# Side-chain edits in a minibinder against a bacterial DUF3291 protein

A phenylalanine on one helix of the target, a bacterial DUF3291 domain-containing protein, lay against both interface helices of a 65-residue minibinder. The site combined this ring with other nonpolar side chains and several arginines and lysines. All structures and outcomes described here were predicted by computation, and none was measured in the laboratory.

Target sequence: MPLAQLNISRMLAPDINHPIMADFVAQLDTINQLAEQSDGFIWRLTGDGNDATSLRPFDDERIIVNMSVWASVEQLQAFVFKSNHTAVMKDRRKWFEKPEQIMTVLWWIPTGHVPTVDEAKERLNQLNTNGPGPFAFTFRDVWPEPVETNFM

Starting binder sequence: SDEEEDNDEFFEMFATFARHYVSMFKSSGGSPKYKKMAEEAIGNAKVFASPKHDATIAAFEKGLQ

This is the structural model for those sequences.
């Protein structure tokens, strides 16, 4: 089964066009191209442009979303290991607040399913409420693919 | 500190990956695939490491020999 990933982050700046966000924005096309060229990449969420930074699915205008679908956990992990991605992770506090809750969620989806932001929000809420489990988990606590009977 | 605590979370994430792929390397009888994935996870863990993590990193690297 494919794996979906959602990450959310709260900007230090009031909006994406603020000068302190410029270095982050400058890296988005490179990171998104790296994902699309990576083995196992299936799909990523975009808004009006080639990224998801224009989307405001939360009441908080400073929250930006990133969502993608991968053929396996191992292939998503291999993408996360890439140095361009790691560089953004290392510099994250230049642009984003330290989270007070879990902000990244993983979950299994049926082949051919395109996840919605509402679906992802529910999975993130389940993760924060119940901890890692079969319906929502983390990179540190990966849960196995569900058996066929679970999608009934 | 907040910065050290913040980096520790990512160190622990990549250390979890490293531990998993070192274990897979051993159980597979030395698979080059798992060795490469373990080495990449270790390299990423080093980006977020501080001196207190040196022994953990050394143990991972020894496990790939």
């Amino acid at each position: 089964m494919p794996l979906a990933q959602l990450n959310i982050s709260r900007m230090l700046a009031p909006d994406i066009n603020h000068p302190i966000m410029a270095d982050f924005v400058a890296q988005l096309d490179t990171i998104n191209q790296l994902a699309e060229q990576s083995d196992g990449f299936i799909w990523r969420l975009t808004g009006d442009g080639n990224d998801a930074t224009s989307l405001r699915p939360f009441d908080d205008e400073r929250i930006i979303v990133n969502m993608s679908v991968w053929a396996s956990v191992e292939q998503l992990q291999a993408f996360v290991f890439k140095s361009n991605h790691t560089a953004v992770m290392k510099d994250r506090r230049k642009w984003f607040e330290k989270p007070e809750q879990i902000m990244t969620v993983l979950w299994w989806i049926p082949t051919g399913h395109v996840p919605t932001v509402d679906e992802a929000k529910e999975r993130l809420n389940q993760l924060n409420t119940n901890g890692p489990g079969p319906f929502a988990f983390t990179f540190r606590d990966v849960w196995p693919e569900p058996v066929e009977t679970n999608f009934m | 500190s907040d910065e050290e605590e913040d980096n520790d979370e990512f160190f622990e994430m990549f250390a979890t990956f490293a531990r998993h792929y070192v274990s897979m390397f051993k159980s597979s009888g030395g698979s080059p695939k798992y060795k490469k994935m373990a080495e990449e996870a270790i390299g990423n863990a080093k980006v977020f490491a501080s001196p207190k993590h040196d022994a953990t990193i050394a143990a991972f690297e020894k496990g790939l020999q």

Each candidate carried one edit and was compared with the best design up to that point, called the reference.

## V47L

Leucine replaced Val47, which sat in binder helix 2 against the target's Thr86 and Lys90. Predicted affinity was essentially unchanged, and the edit was not kept. Leu47 only grazed Thr86, while the binder's Met13 lost contact with target Arg140, and its Asn44 lost packing on target Phe81 and a hydrogen bond to Thr86. The contacts did not explain why these losses were tolerated.

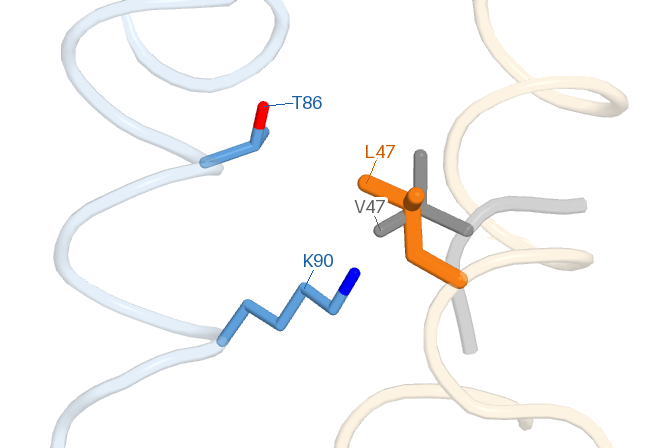
V47L beside Thr86 and Lys90, with the old side chain in gray, the new one in orange and target residues in blue. Only one of the repeated predictions is pictured each time, with dashes for its possible hydrogen bonds; some don't hold up in repeat predictions, and the text doesn't count them.

## F48W

The binder's neighboring Phe48, which packed against target Thr86, Met89 and Lys90, became tryptophan. This candidate scored below the reference. It could not be placed reliably on the target, but the larger indole may have fitted poorly where a phenyl ring had lain.

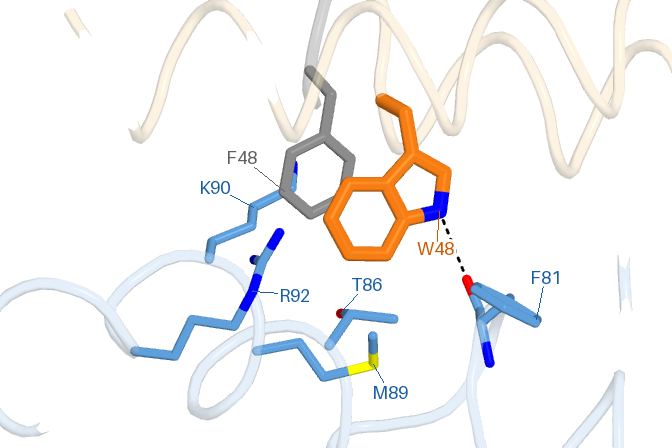
F48W with target residues including Thr86, Met89 and Lys90.

## N44R

Arginine replaced Asn44 of binder helix 2, which touched the target's Phe81 and hydrogen-bonded to its backbone and to Thr86. Predicted affinity fell. The bound arrangement was uncertain; a long, charged side chain probably found too little room so near the target backbone.

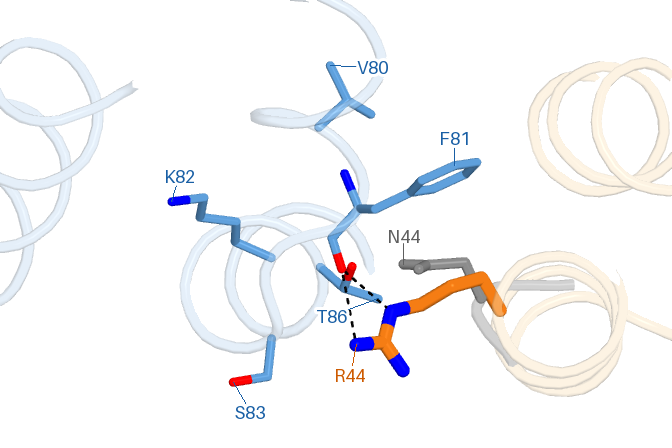
N44R with target residues including Phe81, Lys82 and Thr86.

## F48S

Serine took the place of the binder's Phe48, removing the ring that rested on target Thr86, Met89 and Lys90. The edit was predicted to be very harmful. No dependable complex emerged, and a small hydroxyl side chain presumably could not supply the lost nonpolar surface.

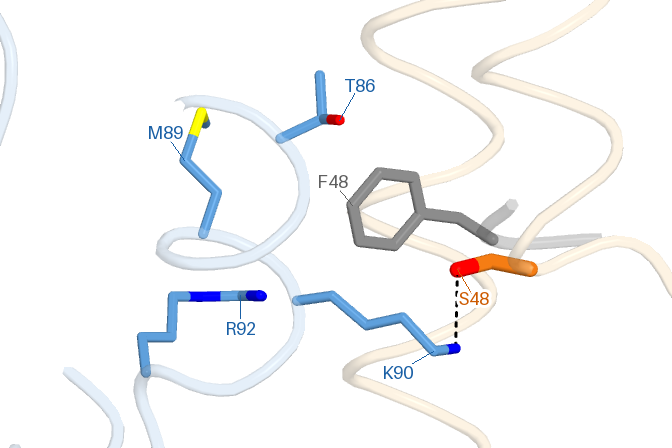
F48S near target Thr86, Met89, Lys90 and Arg92.

## D6L

Asp6, in binder helix 1, was changed to leucine. The aspartate formed salt bridges with target Arg92 and Arg93, made a backbone hydrogen bond with Arg92, and lay against Arg93 and Lys98. Predicted affinity fell sharply. The new contacts could not be assigned, but leucine lacks a charge to pair with the arginines, which likely accounted for the loss.

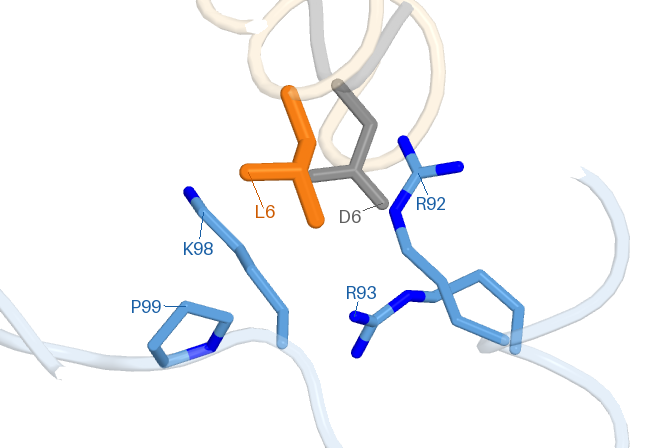
D6L near target Arg92, Arg93, Lys98 and Pro99.

## F17M

Methionine replaced Phe17 of binder helix 1, which contacted the target's Gln77, Phe81 and Phe139. The candidate scored far above the reference and took its place. Met17 kept Gln77 and Phe81 but no longer reached Phe139, so added contact was not the explanation. A flexible side chain may have settled against Phe81 more easily than a rigid ring.

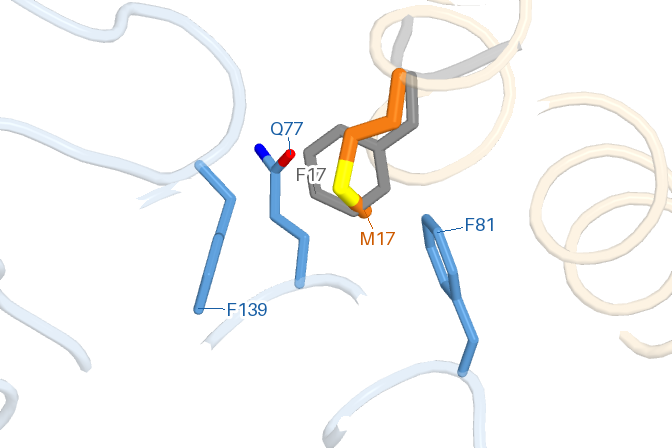
F17M among target Gln77, Phe81 and Phe139.

## D6E

With Met17 in place, the binder's Asp6, the partner of target Arg92 and Arg93, was lengthened to glutamate. Predicted affinity dropped steeply. The binder's position became unclear even though the charge was conserved, suggesting that this site depended on the reach of the carboxylate as well.

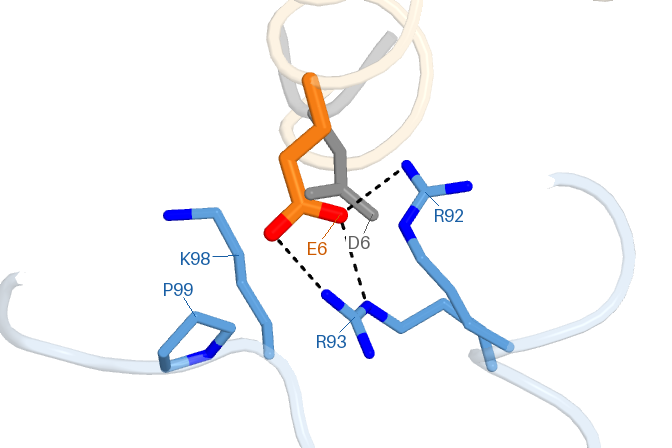
D6E beside target Arg92, Arg93, Lys98 and Pro99.

## T16Q

Thr16 of binder helix 1, which leaned on target Arg140, became glutamine. The edit was predicted to be harmful. Gln16 still touched Arg140, and the binder's Val47 gained a backbone hydrogen bond with target Lys90. However, binder Glu5 lost a salt bridge to target Lys98, and binder Tyr21 left target Phe81, perhaps reflecting an unfavorable shift of the helix.

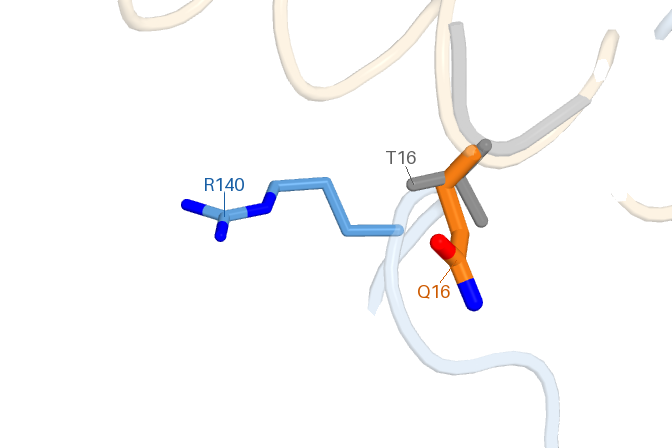
T16Q next to target Arg140.

## K33F

Phenylalanine replaced Lys33 of binder helix 2, which formed a salt bridge with target Glu74. Predicted affinity rose, and the edit joined F17M in the reference. Phe33 made no persistent contact with the target, and binder Tyr21 lost its packing on target Phe81, so the contacts did not explain the gain. An effect within the binder itself was one possibility.

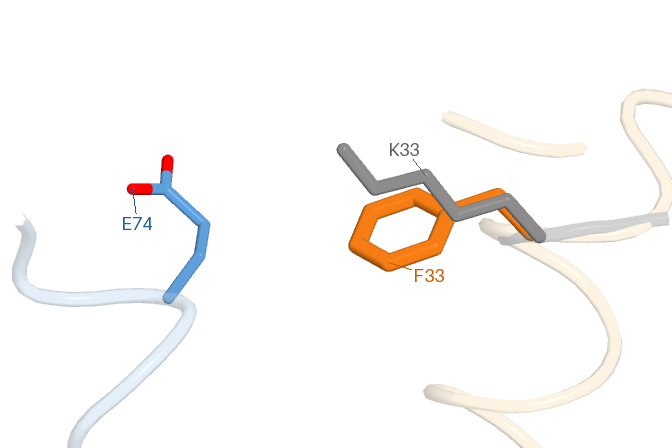
K33F next to target Glu74.

## F14V

Phe14 of binder helix 1, which covered the target's Val80, Phe81 and Met89, was shortened to valine. This candidate scored far below the reference. Its placement was unresolved, but valine was probably too short to span this hydrophobic patch, and its branched shape also suits helices less well.

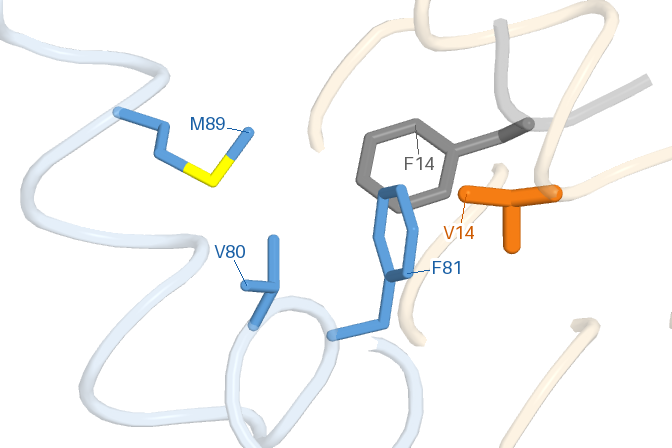
F14V facing target Val80, Phe81 and Met89.

## N44Y

Tyrosine replaced the binder's Asn44, which hydrogen-bonded to target Thr86 and the Phe81 backbone. A large fall in predicted affinity followed. As with arginine, no trustworthy bound structure resulted, consistent with a space too narrow for bulky residues.

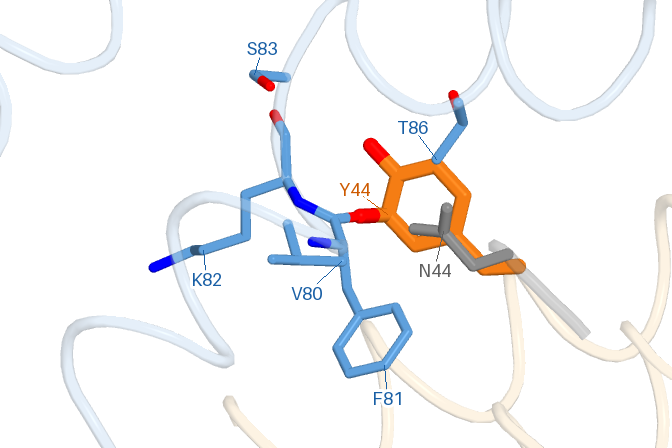
N44Y with target residues including Val80, Phe81 and Thr86.

## M37I

Met37 of binder helix 2, which in the reference lay across target Glu74, Ala78 and Phe81, became isoleucine. The edit was predicted to be strongly harmful. Ile37 retained only a glancing contact with Phe81. Both residues are hydrophobic, so the likely difference was the reach of methionine's unbranched chain.

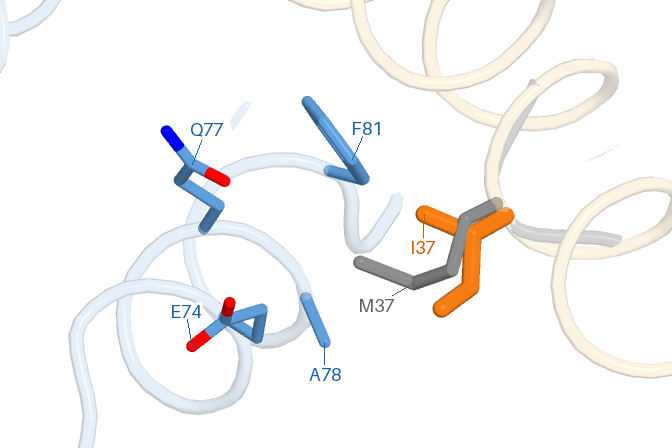
M37I near target Glu74, Gln77, Ala78 and Phe81.

## M13D

Aspartate replaced Met13 of binder helix 1, which rested against target Phe139 and Arg140. The candidate scored about level with the reference and was not carried forward. Asp13 formed a salt bridge with Arg140, as did binder Glu9, which also gained a backbone hydrogen bond there, and binder Met17 reached Phe139. These gains may have roughly offset the lost methionine packing.

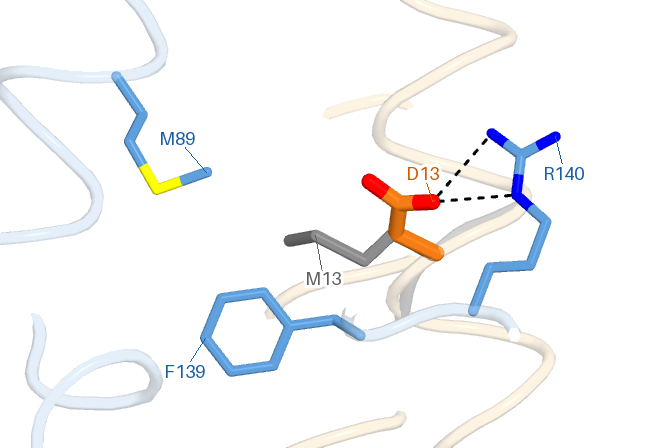
M13D among target Met89, Phe139 and Arg140.

## F48Q

The binder's Phe48, still lying on target Thr86, Met89 and Lys90, was exchanged for glutamine. Predicted affinity fell a long way. The complex could not be modelled with confidence. Together with serine and tryptophan, this result pointed to a preference for a nonpolar group of about phenylalanine's size.

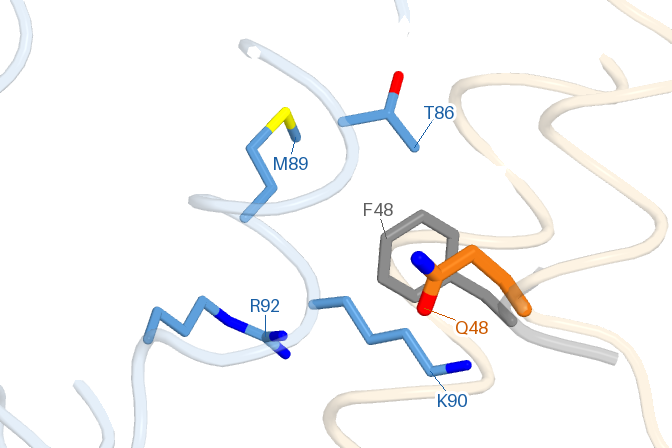
F48Q beside target Thr86, Met89, Lys90 and Arg92.

## E12Y

Glu12 of binder helix 1, which touched target Arg140 in the reference, became tyrosine. The edit was predicted to be harmless, but offered no clear gain and was not retained. Tyr12 also lay against Arg140, suggesting that this contact did not require a negative charge.

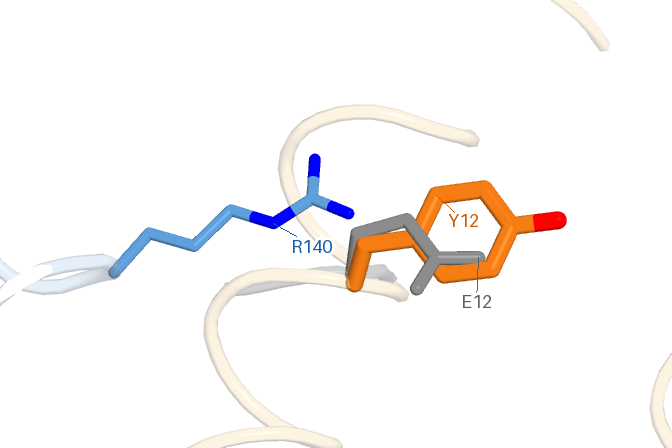
E12Y next to target Arg140.

## M13W

Tryptophan replaced the binder's Met13 at its contact with target Phe139 and Arg140. The candidate scored far below the reference. No reliable binding geometry was obtained. Since aspartate had been tolerated here, the bulk of the indole was the probable cause.

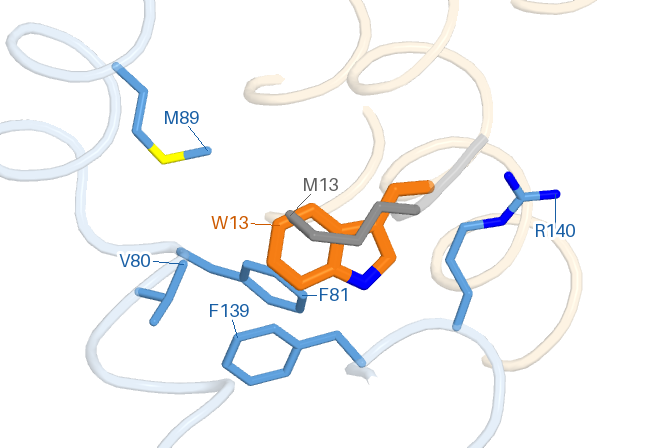
M13W with target residues including Met89, Phe139 and Arg140.

## D6Y

The binder's Asp6, salt-bridged to target Arg92 and Arg93, was changed to tyrosine. Predicted affinity fell heavily. The new contacts remained uncertain, but an aromatic ring, like leucine and glutamate, apparently could not stand in for a short acidic side chain.

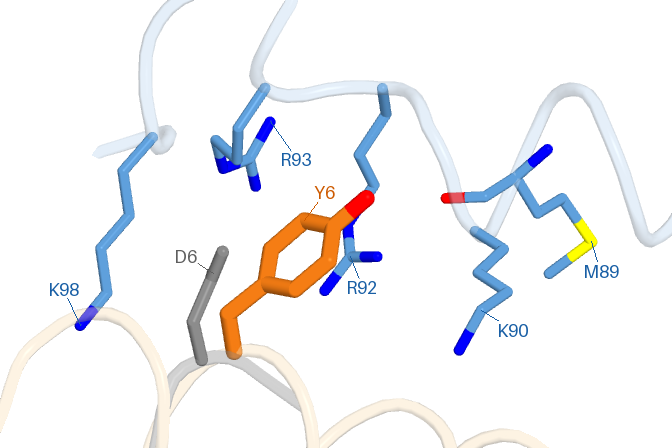
D6Y laid onto the earlier design's pose, with target residues including Arg92, Arg93 and Lys98.

## N44A

Alanine replaced the binder's Asn44, which touched target Phe81 and hydrogen-bonded to its backbone and to Thr86. The edit was predicted to be helpful and was kept. Ala44 packed against Phe81 without either hydrogen bond. Elsewhere in the binder, Met17 reached target Phe139, Phe33 met target Glu74, and Val47 gained a backbone hydrogen bond with target Lys90, although Met37 left Phe81. Given the results with arginine and tyrosine, a small, helix-favoring residue may have let helix 2 seat better.

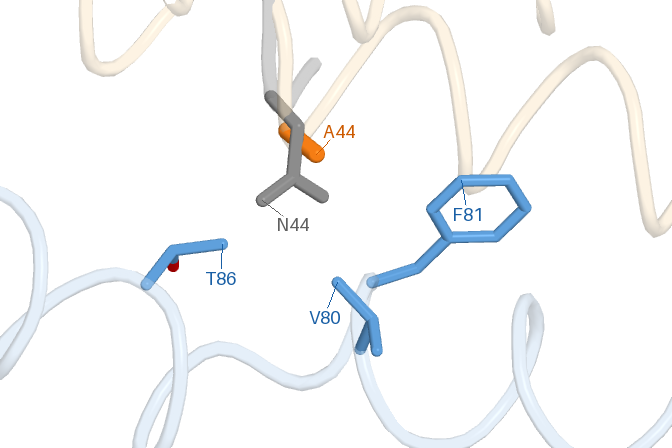
N44A facing target Val80, Phe81 and Thr86.

## The design carrying F17M, K33F and N44A

The best design overall combined these edits. It scored far above the starting binder, and its interface was predicted with confidence.

Final binder sequence: SDEEEDNDEFFEMFATMARHYVSMFKSSGGSPFYKKMAEEAIGAAKVFASPKHDATIAAFEKGLQ

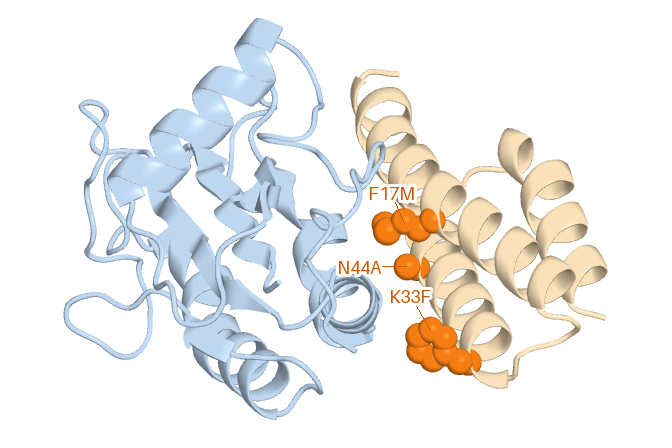
The final complex, with the target in pale blue, the binder in pale orange and the side chains that differ from the start as orange spheres.

## What this target wants from a binder

The predictions favored closely fitted nonpolar packing around the target's Phe81 and Met89. On the binder, this meant phenylalanine at positions 14 and 48, flexible methionine at 17 and 37, and a small residue at 44, where alanine outscored an asparagine that made hydrogen bonds. The binder's Phe10 and Ala41 also lined this surface but were not varied. At the target's Arg92 and Arg93, the predictions favored aspartate at binder position 6, even over glutamate.

Other binder positions allowed more freedom. Tyrosine at 12, aspartate at 13 and leucine at 47 were tolerated, and phenylalanine was preferred to lysine at 33 for reasons that remained unclear. The predictions argued against replacing Asp6, shrinking Phe14, lengthening Thr16 to glutamine or branching the side chain at 37. They also disfavored polar residues at 48 and added bulk at 13, 44 or 48.